The target is a winged helix-turn-helix domain-containing protein from Bacillota.

Target sequence: MEGKEVNLTVTEYKLLEILAKNKGKVITKDRLLDKVWDSNGNFVDENTLSVNIRRLRKKIEKDSKKPEYIITVFGIGYTFGE

Starting nanobody, numbered sequentially along the chain: QVQLQESGGGLVQAGGSLRLSCAVSGISVSSNTMYWYRQAPGKQRELVAIIFTRGLFTYADSAKGRFTISRDNTKNTVYLQMDNLKPEDTAVYYCNAVWESGNYWGQGTQVTVSS

Folding the sequences together gives this model.
């Protein structure tokens, strides 16, 4: 079955990579911020993370309001489902 | 028991092509996201291509336009077609899946691109 190519930004791809490598584990917001954005003197907040998660969901989820891949764990972070 | 086995690597001249195969047992390639990674000597392992359960796929920037991921559900096999190969594509290529909190890798297949 032929699929569809999805074009991700560098940031979106890195978020996907980290979450997919750790499928079944909850990765905290702080850990995602540290791993995805260069912490070499640059401040990035949770709002930047949530915007990129929203954009990633919109590209890969069947219904971004009912995600199957990028799952929020409220108060903690995110996990990769499926 | 989940097992992945890569094949199809080898020595090829720059500009050439190779098709890698990943034979999978213990899980279905149609029901699990499948990944191709590569690791060149002295470098960190990098994610090259992903095919999702819904059939969406995406690539690292270094692979776009040259590599194609696909799967054959009947053979339970994932492929990586690599065209217009460059010396910098020289690496061990690994097939990967994550299932029930387990992270499964094949043993890898060597791709060497000579100038």

All structures and binding changes here are computed predictions, not laboratory measurements.

## Design 1: positions 35 and 52

Mutating the binder's tyrosine 35 to isoleucine and phenylalanine 52 to tryptophan is predicted to weaken binding sharply against the starting reference. There, Tyr35 in CDR1 rests on the target's Ala20, and Phe52 in CDR2 lies against the target's Leu16, Ile60 and Tyr69. Tryptophan may crowd that hydrophobic patch, but the variant cannot be placed reliably, and either mutation could be responsible.

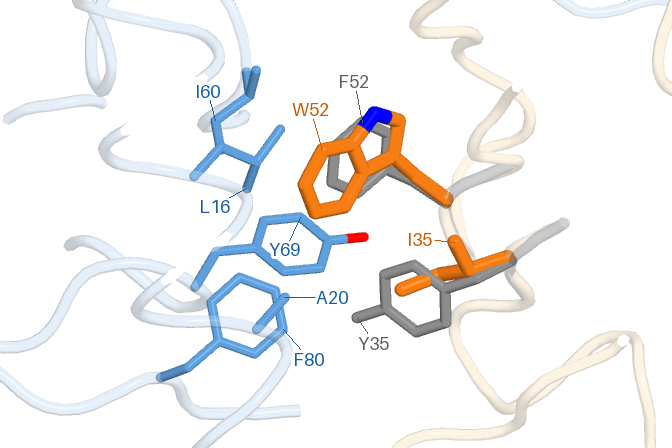
Tryptophan 52 and isoleucine 35, overlaid on the reference pose near the target's Leu16, Ala20 and Tyr69, with old side chains gray, new ones orange and target residues blue. Dashes in these pictures mark polar contacts in a single prediction; the description keeps to bonds found in a majority of the models.

## Design 2: position 57

Changing phenylalanine 57 to asparagine leaves predicted binding about the same, so the reference stays. This CDR2 residue loses side-chain contact with the target's Lys4 and Glu5 but still touches Gly3 and keeps its backbone hydrogen bonds to Lys4 and Val6. Nearby, the binder gains a salt bridge and loses some packing. The ring appears dispensable.

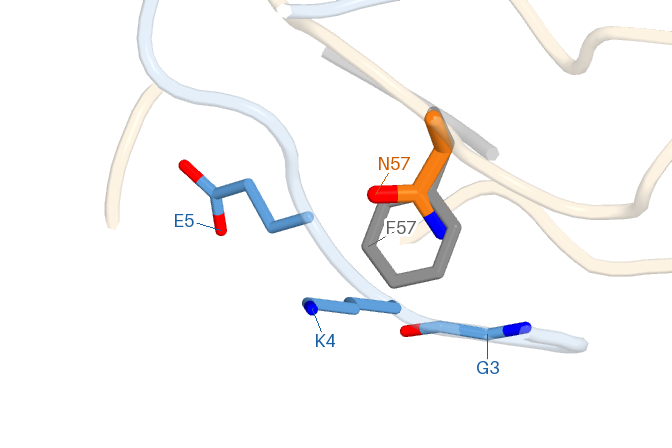
Phenylalanine 57 to asparagine, beside the target's Gly3, Lys4 and Glu5.

## Design 3: position 55

With glycine 55 mutated to tryptophan, the modelled interface deteriorates. The reference's Gly55, in CDR2, forms a backbone hydrogen bond with the target's Lys4. The variant's position is uncertain, but such a close approach may leave little room for a side chain.

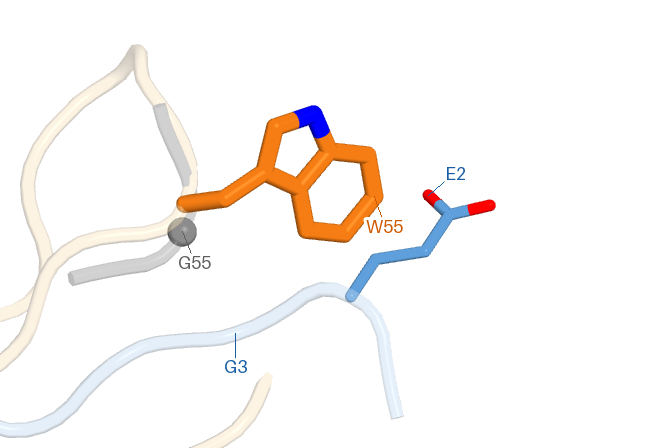
Glycine 55 to tryptophan, near the target's Glu2 and Gly3.

## Design 4: positions 33 and 58

Threonine 33 to valine with threonine 58 to leucine is predicted to weaken binding greatly. The binder's Thr33 only grazes the target's Tyr69, whereas Thr58 hydrogen-bonds to the target's Val6 backbone and nestles against Leu8 and Tyr13. Losing the Thr58 hydroxyl is a plausible cause, though the mutations are not separated and no dependable pose emerges.

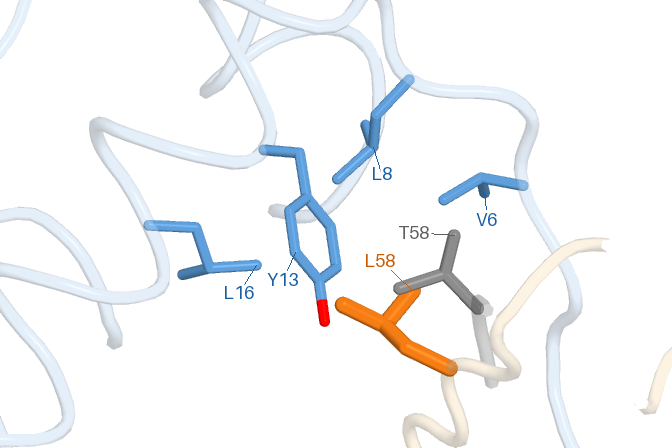
Threonine 58 to leucine, among the target's Val6, Leu8, Tyr13 and Leu16.

## Design 5: positions 35 and 57

The modelled interface deteriorates when tyrosine 35 becomes glycine and phenylalanine 57 becomes methionine. Glycine removes the ring that covers the target's Ala20. Since position 57 tolerates asparagine, that loss is the likelier explanation, but there is no reliable placement to confirm it.

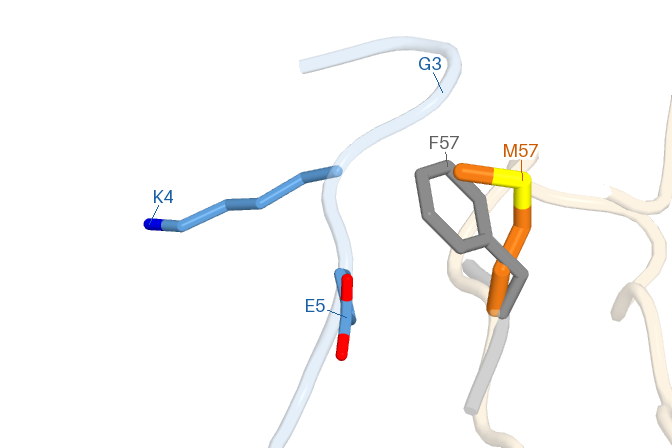
Phenylalanine 57 to methionine, alongside the target's Gly3, Lys4 and Glu5.

## Design 6: position 55

Glycine 55 to glutamine is predicted to weaken binding and leaves the pose unsettled. Glutamine is slimmer and more polar than tryptophan, yet both fare poorly. The backbone pairing with the target's Lys4 may depend on glycine's small size or its conformational freedom.

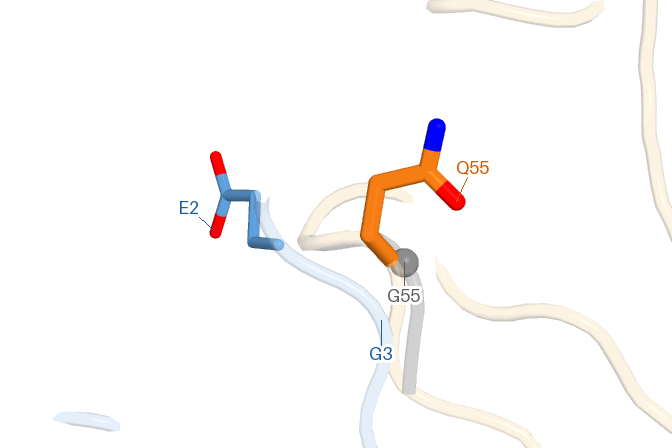
Glycine 55 to glutamine, near the target's Glu2 and Gly3.

## Design 7: positions 57 and 101

With phenylalanine 57 to valine and serine 101 to glycine, the modelled interface improves, and this becomes the reference. Val57 touches the target's Gly3 and Glu5 and retains the backbone bonds to Lys4 and Val6; valine's preference for extended strands may suit this pairing. The binder's Gly55 switches its backbone bond from the target's Lys4 to Gly3, and framework Arg71 gains a salt bridge to the target's Glu2. Both shifts also occur in design 2 without net benefit. Position 101, in CDR3, makes no lasting target contact before or after, but an indirect contribution remains possible.

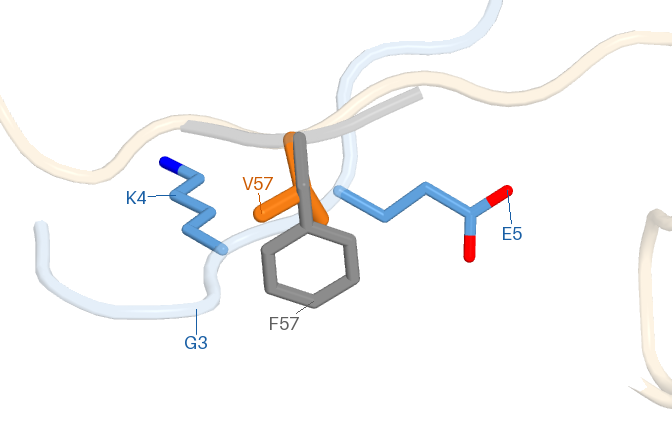
Phenylalanine 57 to valine, beside the target's Gly3, Lys4 and Glu5.

## Design 8: positions 55 and 57

Combining glycine 55 to leucine with valine 57 to isoleucine is predicted to weaken binding substantially. Both positions pair with the target's N-terminal backbone in the reference, and the variant finds no convincing arrangement. Isoleucine adds just one carbon, so the earlier results point toward the loss of glycine.

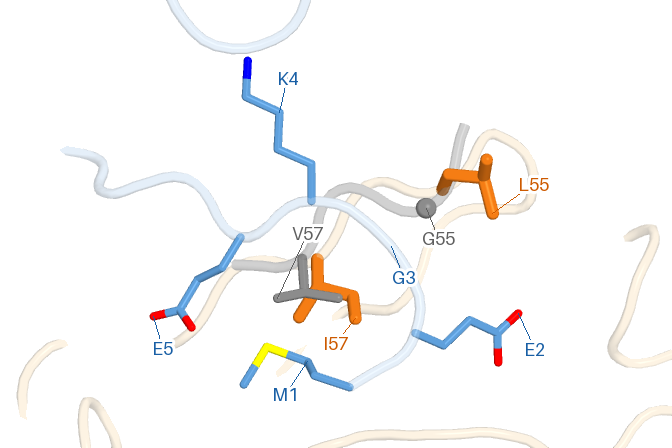
Valine 57 to isoleucine and glycine 55 to leucine, along the target's Met1 to Glu5.

## Design 9: position 33

Threonine 33 to leucine is predicted to strengthen binding and is carried forward. Threonine only skims the target's Tyr69, Phe80 and Glu82, while the longer, nonpolar leucine settles against both aromatic rings, probably burying more hydrophobic surface. The binder's Tyr37 also gains a hydrogen bond to the target's Glu17. The target's Lys21 now hydrogen-bonds to the binder's Asn96 and replaces Lys23 as the packing partner of the binder's Val98.

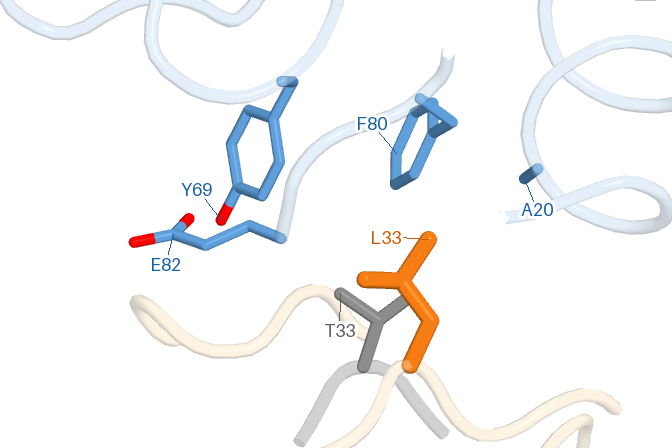
Threonine 33 to leucine, near the target's Ala20, Tyr69, Phe80 and Glu82.

## Design 10: position 59

The modelled interface improves with tyrosine 59 to phenylalanine, giving a new reference. Either ring lies against the target's Glu5, so the contacts do not explain the gain. Removing a hydroxyl may make this CDR2 side chain cheaper to shield from water.

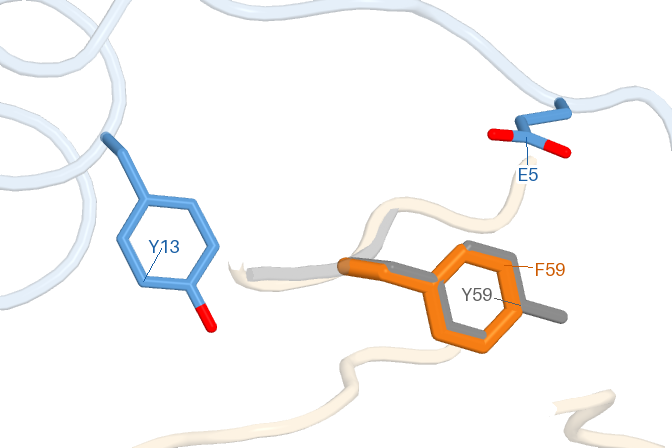
Tyrosine 59 to phenylalanine, with the target's Glu5 and Tyr13.

## Design 11: positions 56 and 57

Leucine 56 to aspartate with valine 57 to tryptophan is predicted to weaken binding severely. The binder's Leu56 fits against the target's Lys4, Val6 and Ile60; aspartate trades that packing for a hydrogen bond to the Lys4 backbone. Trp57 preserves its backbone pairing, though the binder loses Phe59's contact with the target's Glu5 and Asn103's hydrogen bond to the target's Lys21. A charge in a hydrophobic site is the likely problem, but tryptophan may contribute.

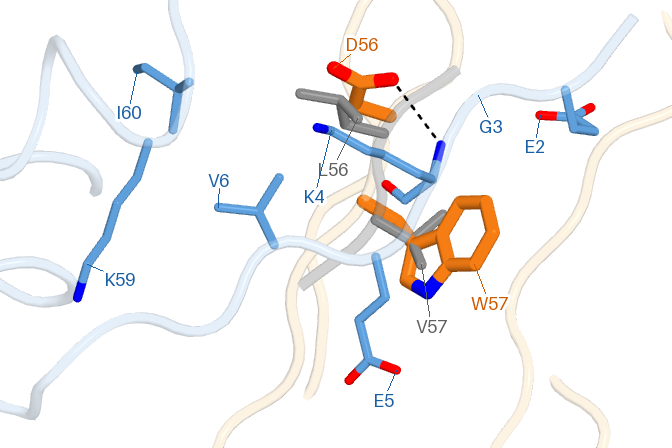
Valine 57 to tryptophan and leucine 56 to aspartate, near the target's Lys4, Glu5, Val6 and Ile60.

## Design 12: positions 56 and 98

When leucine 56 to aspartate is paired with valine 98 to isoleucine, the modelled interface deteriorates sharply. No trustworthy pose results. Isoleucine only modestly enlarges a CDR3 side chain touching the target's Lys21, so suspicion again falls on the aspartate, although it is not tested alone.

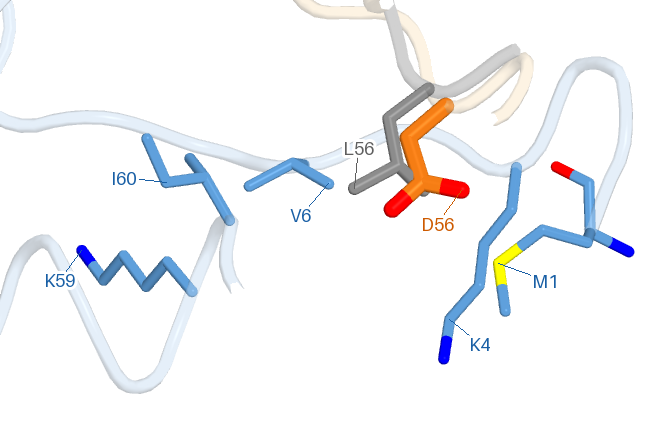
Leucine 56 to aspartate, near the target's Lys4, Val6 and Ile60.

## Design 13: positions 50 and 57

Mutating isoleucine 50 to tyrosine and valine 57 to asparagine is predicted to weaken binding greatly. The binder's Ile50 meets the target's Leu16, an aliphatic contact that a bulky phenol may disrupt. Asparagine is tolerated in design 2, but here it displaces valine, and the uncertain pose cannot apportion the loss.

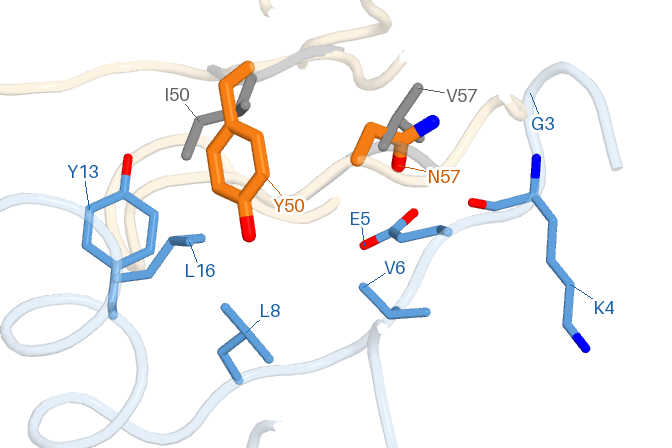
Valine 57 to asparagine and isoleucine 50 to tyrosine, overlaid on the reference pose near the target's Glu5, Tyr13 and Leu16.

## Design 14: positions 51 and 59

Isoleucine 51 to glutamate with phenylalanine 59 to arginine makes the modelled interface deteriorate markedly, leaving no well-defined complex. The binder's Ile51 only brushes the target's Glu2, which glutamate could repel. Arginine might complement the target's Glu5, but it removes the ring resting there. Either mutation could be costly.

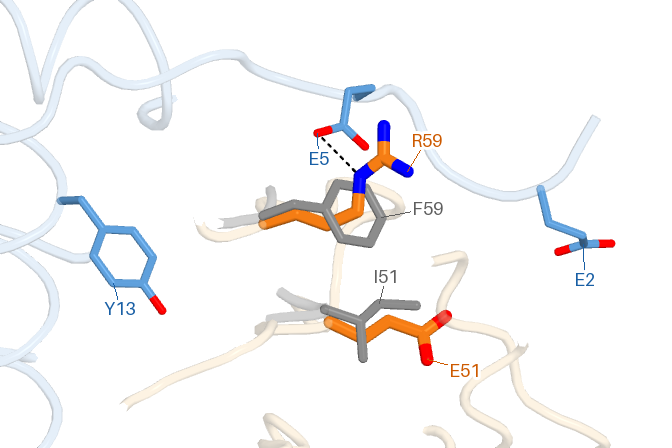
Phenylalanine 59 to arginine and isoleucine 51 to glutamate, with the target's Glu2, Glu5 and Tyr13.

## Design 15: position 53

Threonine 53 to valine is predicted to weaken binding substantially. Valine has nearly the same shape but lacks the hydroxyl that hydrogen-bonds to the target's Tyr69, and it makes only glancing contact with Tyr69 and Glu82. The binder's neighbouring Arg54 also loses its backbone bond and packing with that tyrosine, suggesting that the hydroxyl anchors this part of CDR2.

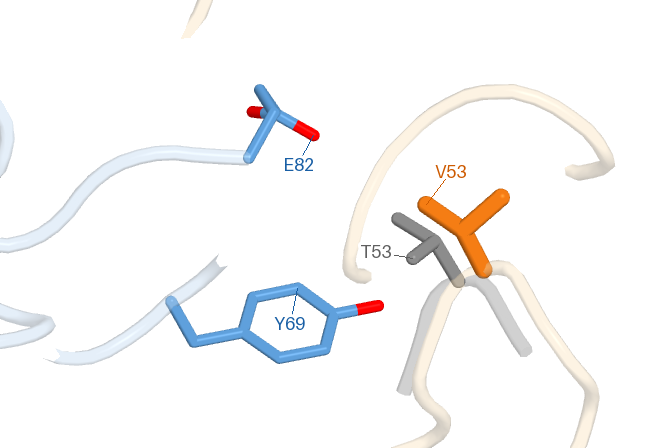
Threonine 53 to valine, near the target's Tyr69 and Glu82.

## Design 16: position 51

With isoleucine 51 to valine, the modelled interface deteriorates sharply. Losing a faint contact with the target's Glu2 hardly explains this. However, hydrogen bonds from the binder's Tyr37, Leu47 and Arg54 to the target's Glu17, Tyr13 and Tyr69, respectively, also disappear. Ile51 probably supports the binding surface from within the nanobody, which would fit design 14 too.

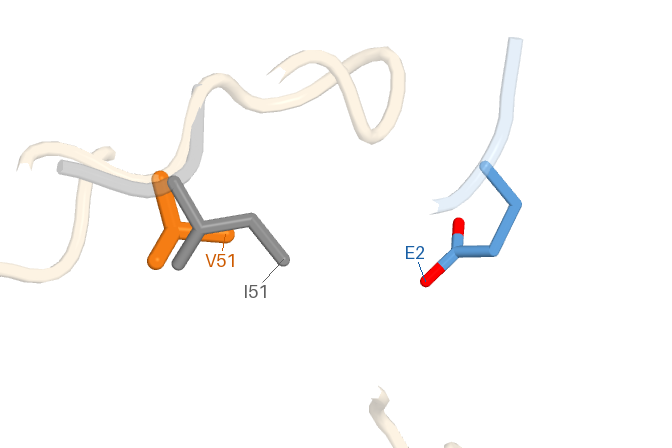
Isoleucine 51 to valine, near the target's Glu2.

## Design 17: positions 52 and 103

Phenylalanine 52 to leucine with asparagine 103 to aspartate is predicted to strengthen binding, and the pair enters the reference. Leu52 keeps contact with the target's Ile60 and Tyr69 but releases Leu16. In CDR3, Asp103 turns a hydrogen bond with the target's Lys21 into a salt bridge.

The binder's Arg54 leaves the target's Lys62 and forms a salt bridge with Glu68. The binder's Val48 gains a backbone bond to the target's Tyr13, while Leu33 loses touch with the target's Tyr69. Better charge pairing plausibly outweighs the lost packing, but neither mutation can be credited alone.

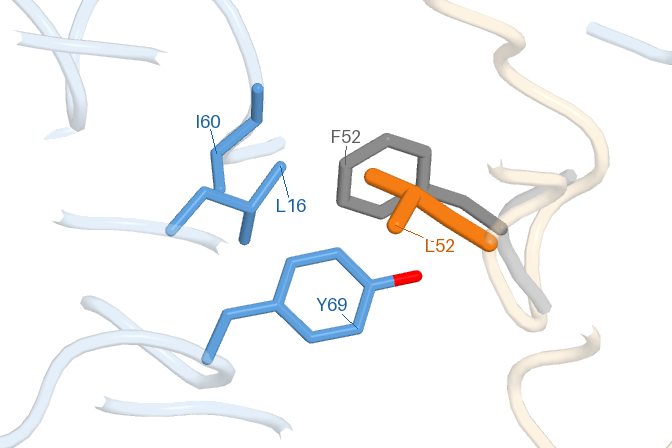
Phenylalanine 52 to leucine, near the target's Leu16, Ile60 and Tyr69.

## Design 18: position 55

Glycine 55 to tyrosine is predicted to weaken binding greatly. The reference's Gly55 bonds to the backbone of the target's Gly3, and the variant has no reliable placement. As with tryptophan, glutamine and leucine, an added side chain probably disturbs this close approach.

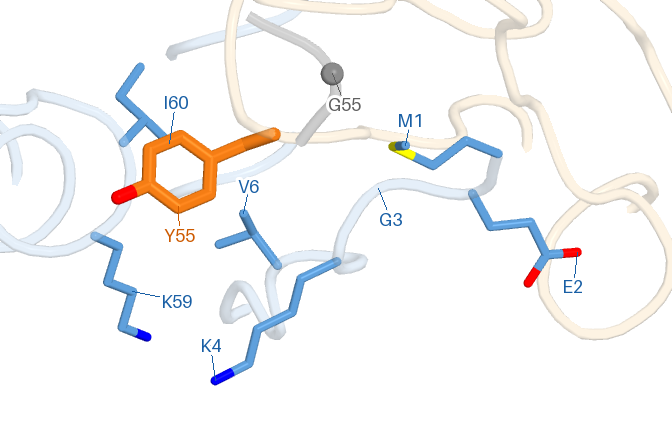
Glycine 55 to tyrosine, near the target's Met1 to Lys4, Val6 and Ile60.

## What the predictions favor

Design 17 is the best overall, with a confidently modelled interface and far stronger predicted binding than the start. It carries Leu33, Leu52, Val57, Phe59, Gly101 and Asp103.

Final sequence: QVQLQESGGGLVQAGGSLRLSCAVSGISVSSNLMYWYRQAPGKQRELVAIILTRGLVTFADSAKGRFTISRDNTKNTVYLQMDNLKPEDTAVYYCNAVWEGGDYWGQGTQVTVSS

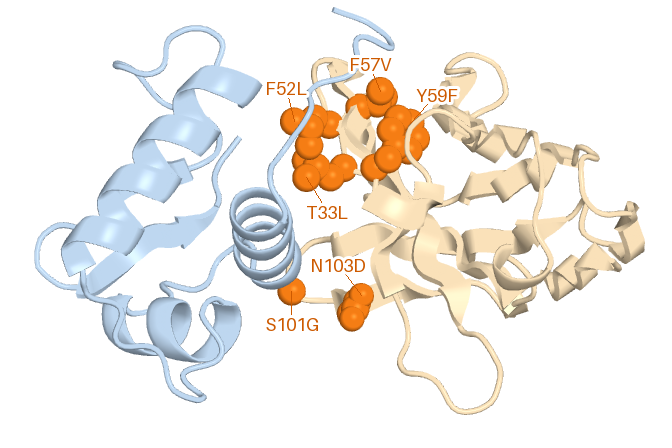
The final complex, with the target pale blue, the binder pale orange and side chains that differ from the start as orange spheres.

The predictions favor a CDR2 that pairs with the target's backbone from Gly3 to Val6, using glycine at binder position 55, a compact valine at 57 and threonine at 58, followed by phenylalanine at 59. Nonpolar binder side chains suit the adjoining surface: Leu56 and Leu52 at the target's Ile60, Ile50 at its Leu16, Leu33 at its Phe80 and Tyr35 at its Ala20. Polar anchors complete the modelled interface, with the binder's Thr53 hydroxyl at the target's Tyr69, and its Arg54, Arg71 and Asp103 opposite the target's Glu68, Glu2 and Lys21, respectively.

The clearest things to avoid in the binder are replacing Gly55, removing the Thr53 hydroxyl and shortening Ile51. On evidence from paired mutations only, the predictions also disfavor aspartate at 56, larger aromatics at 50 or 52, and giving up Tyr35 or Thr58.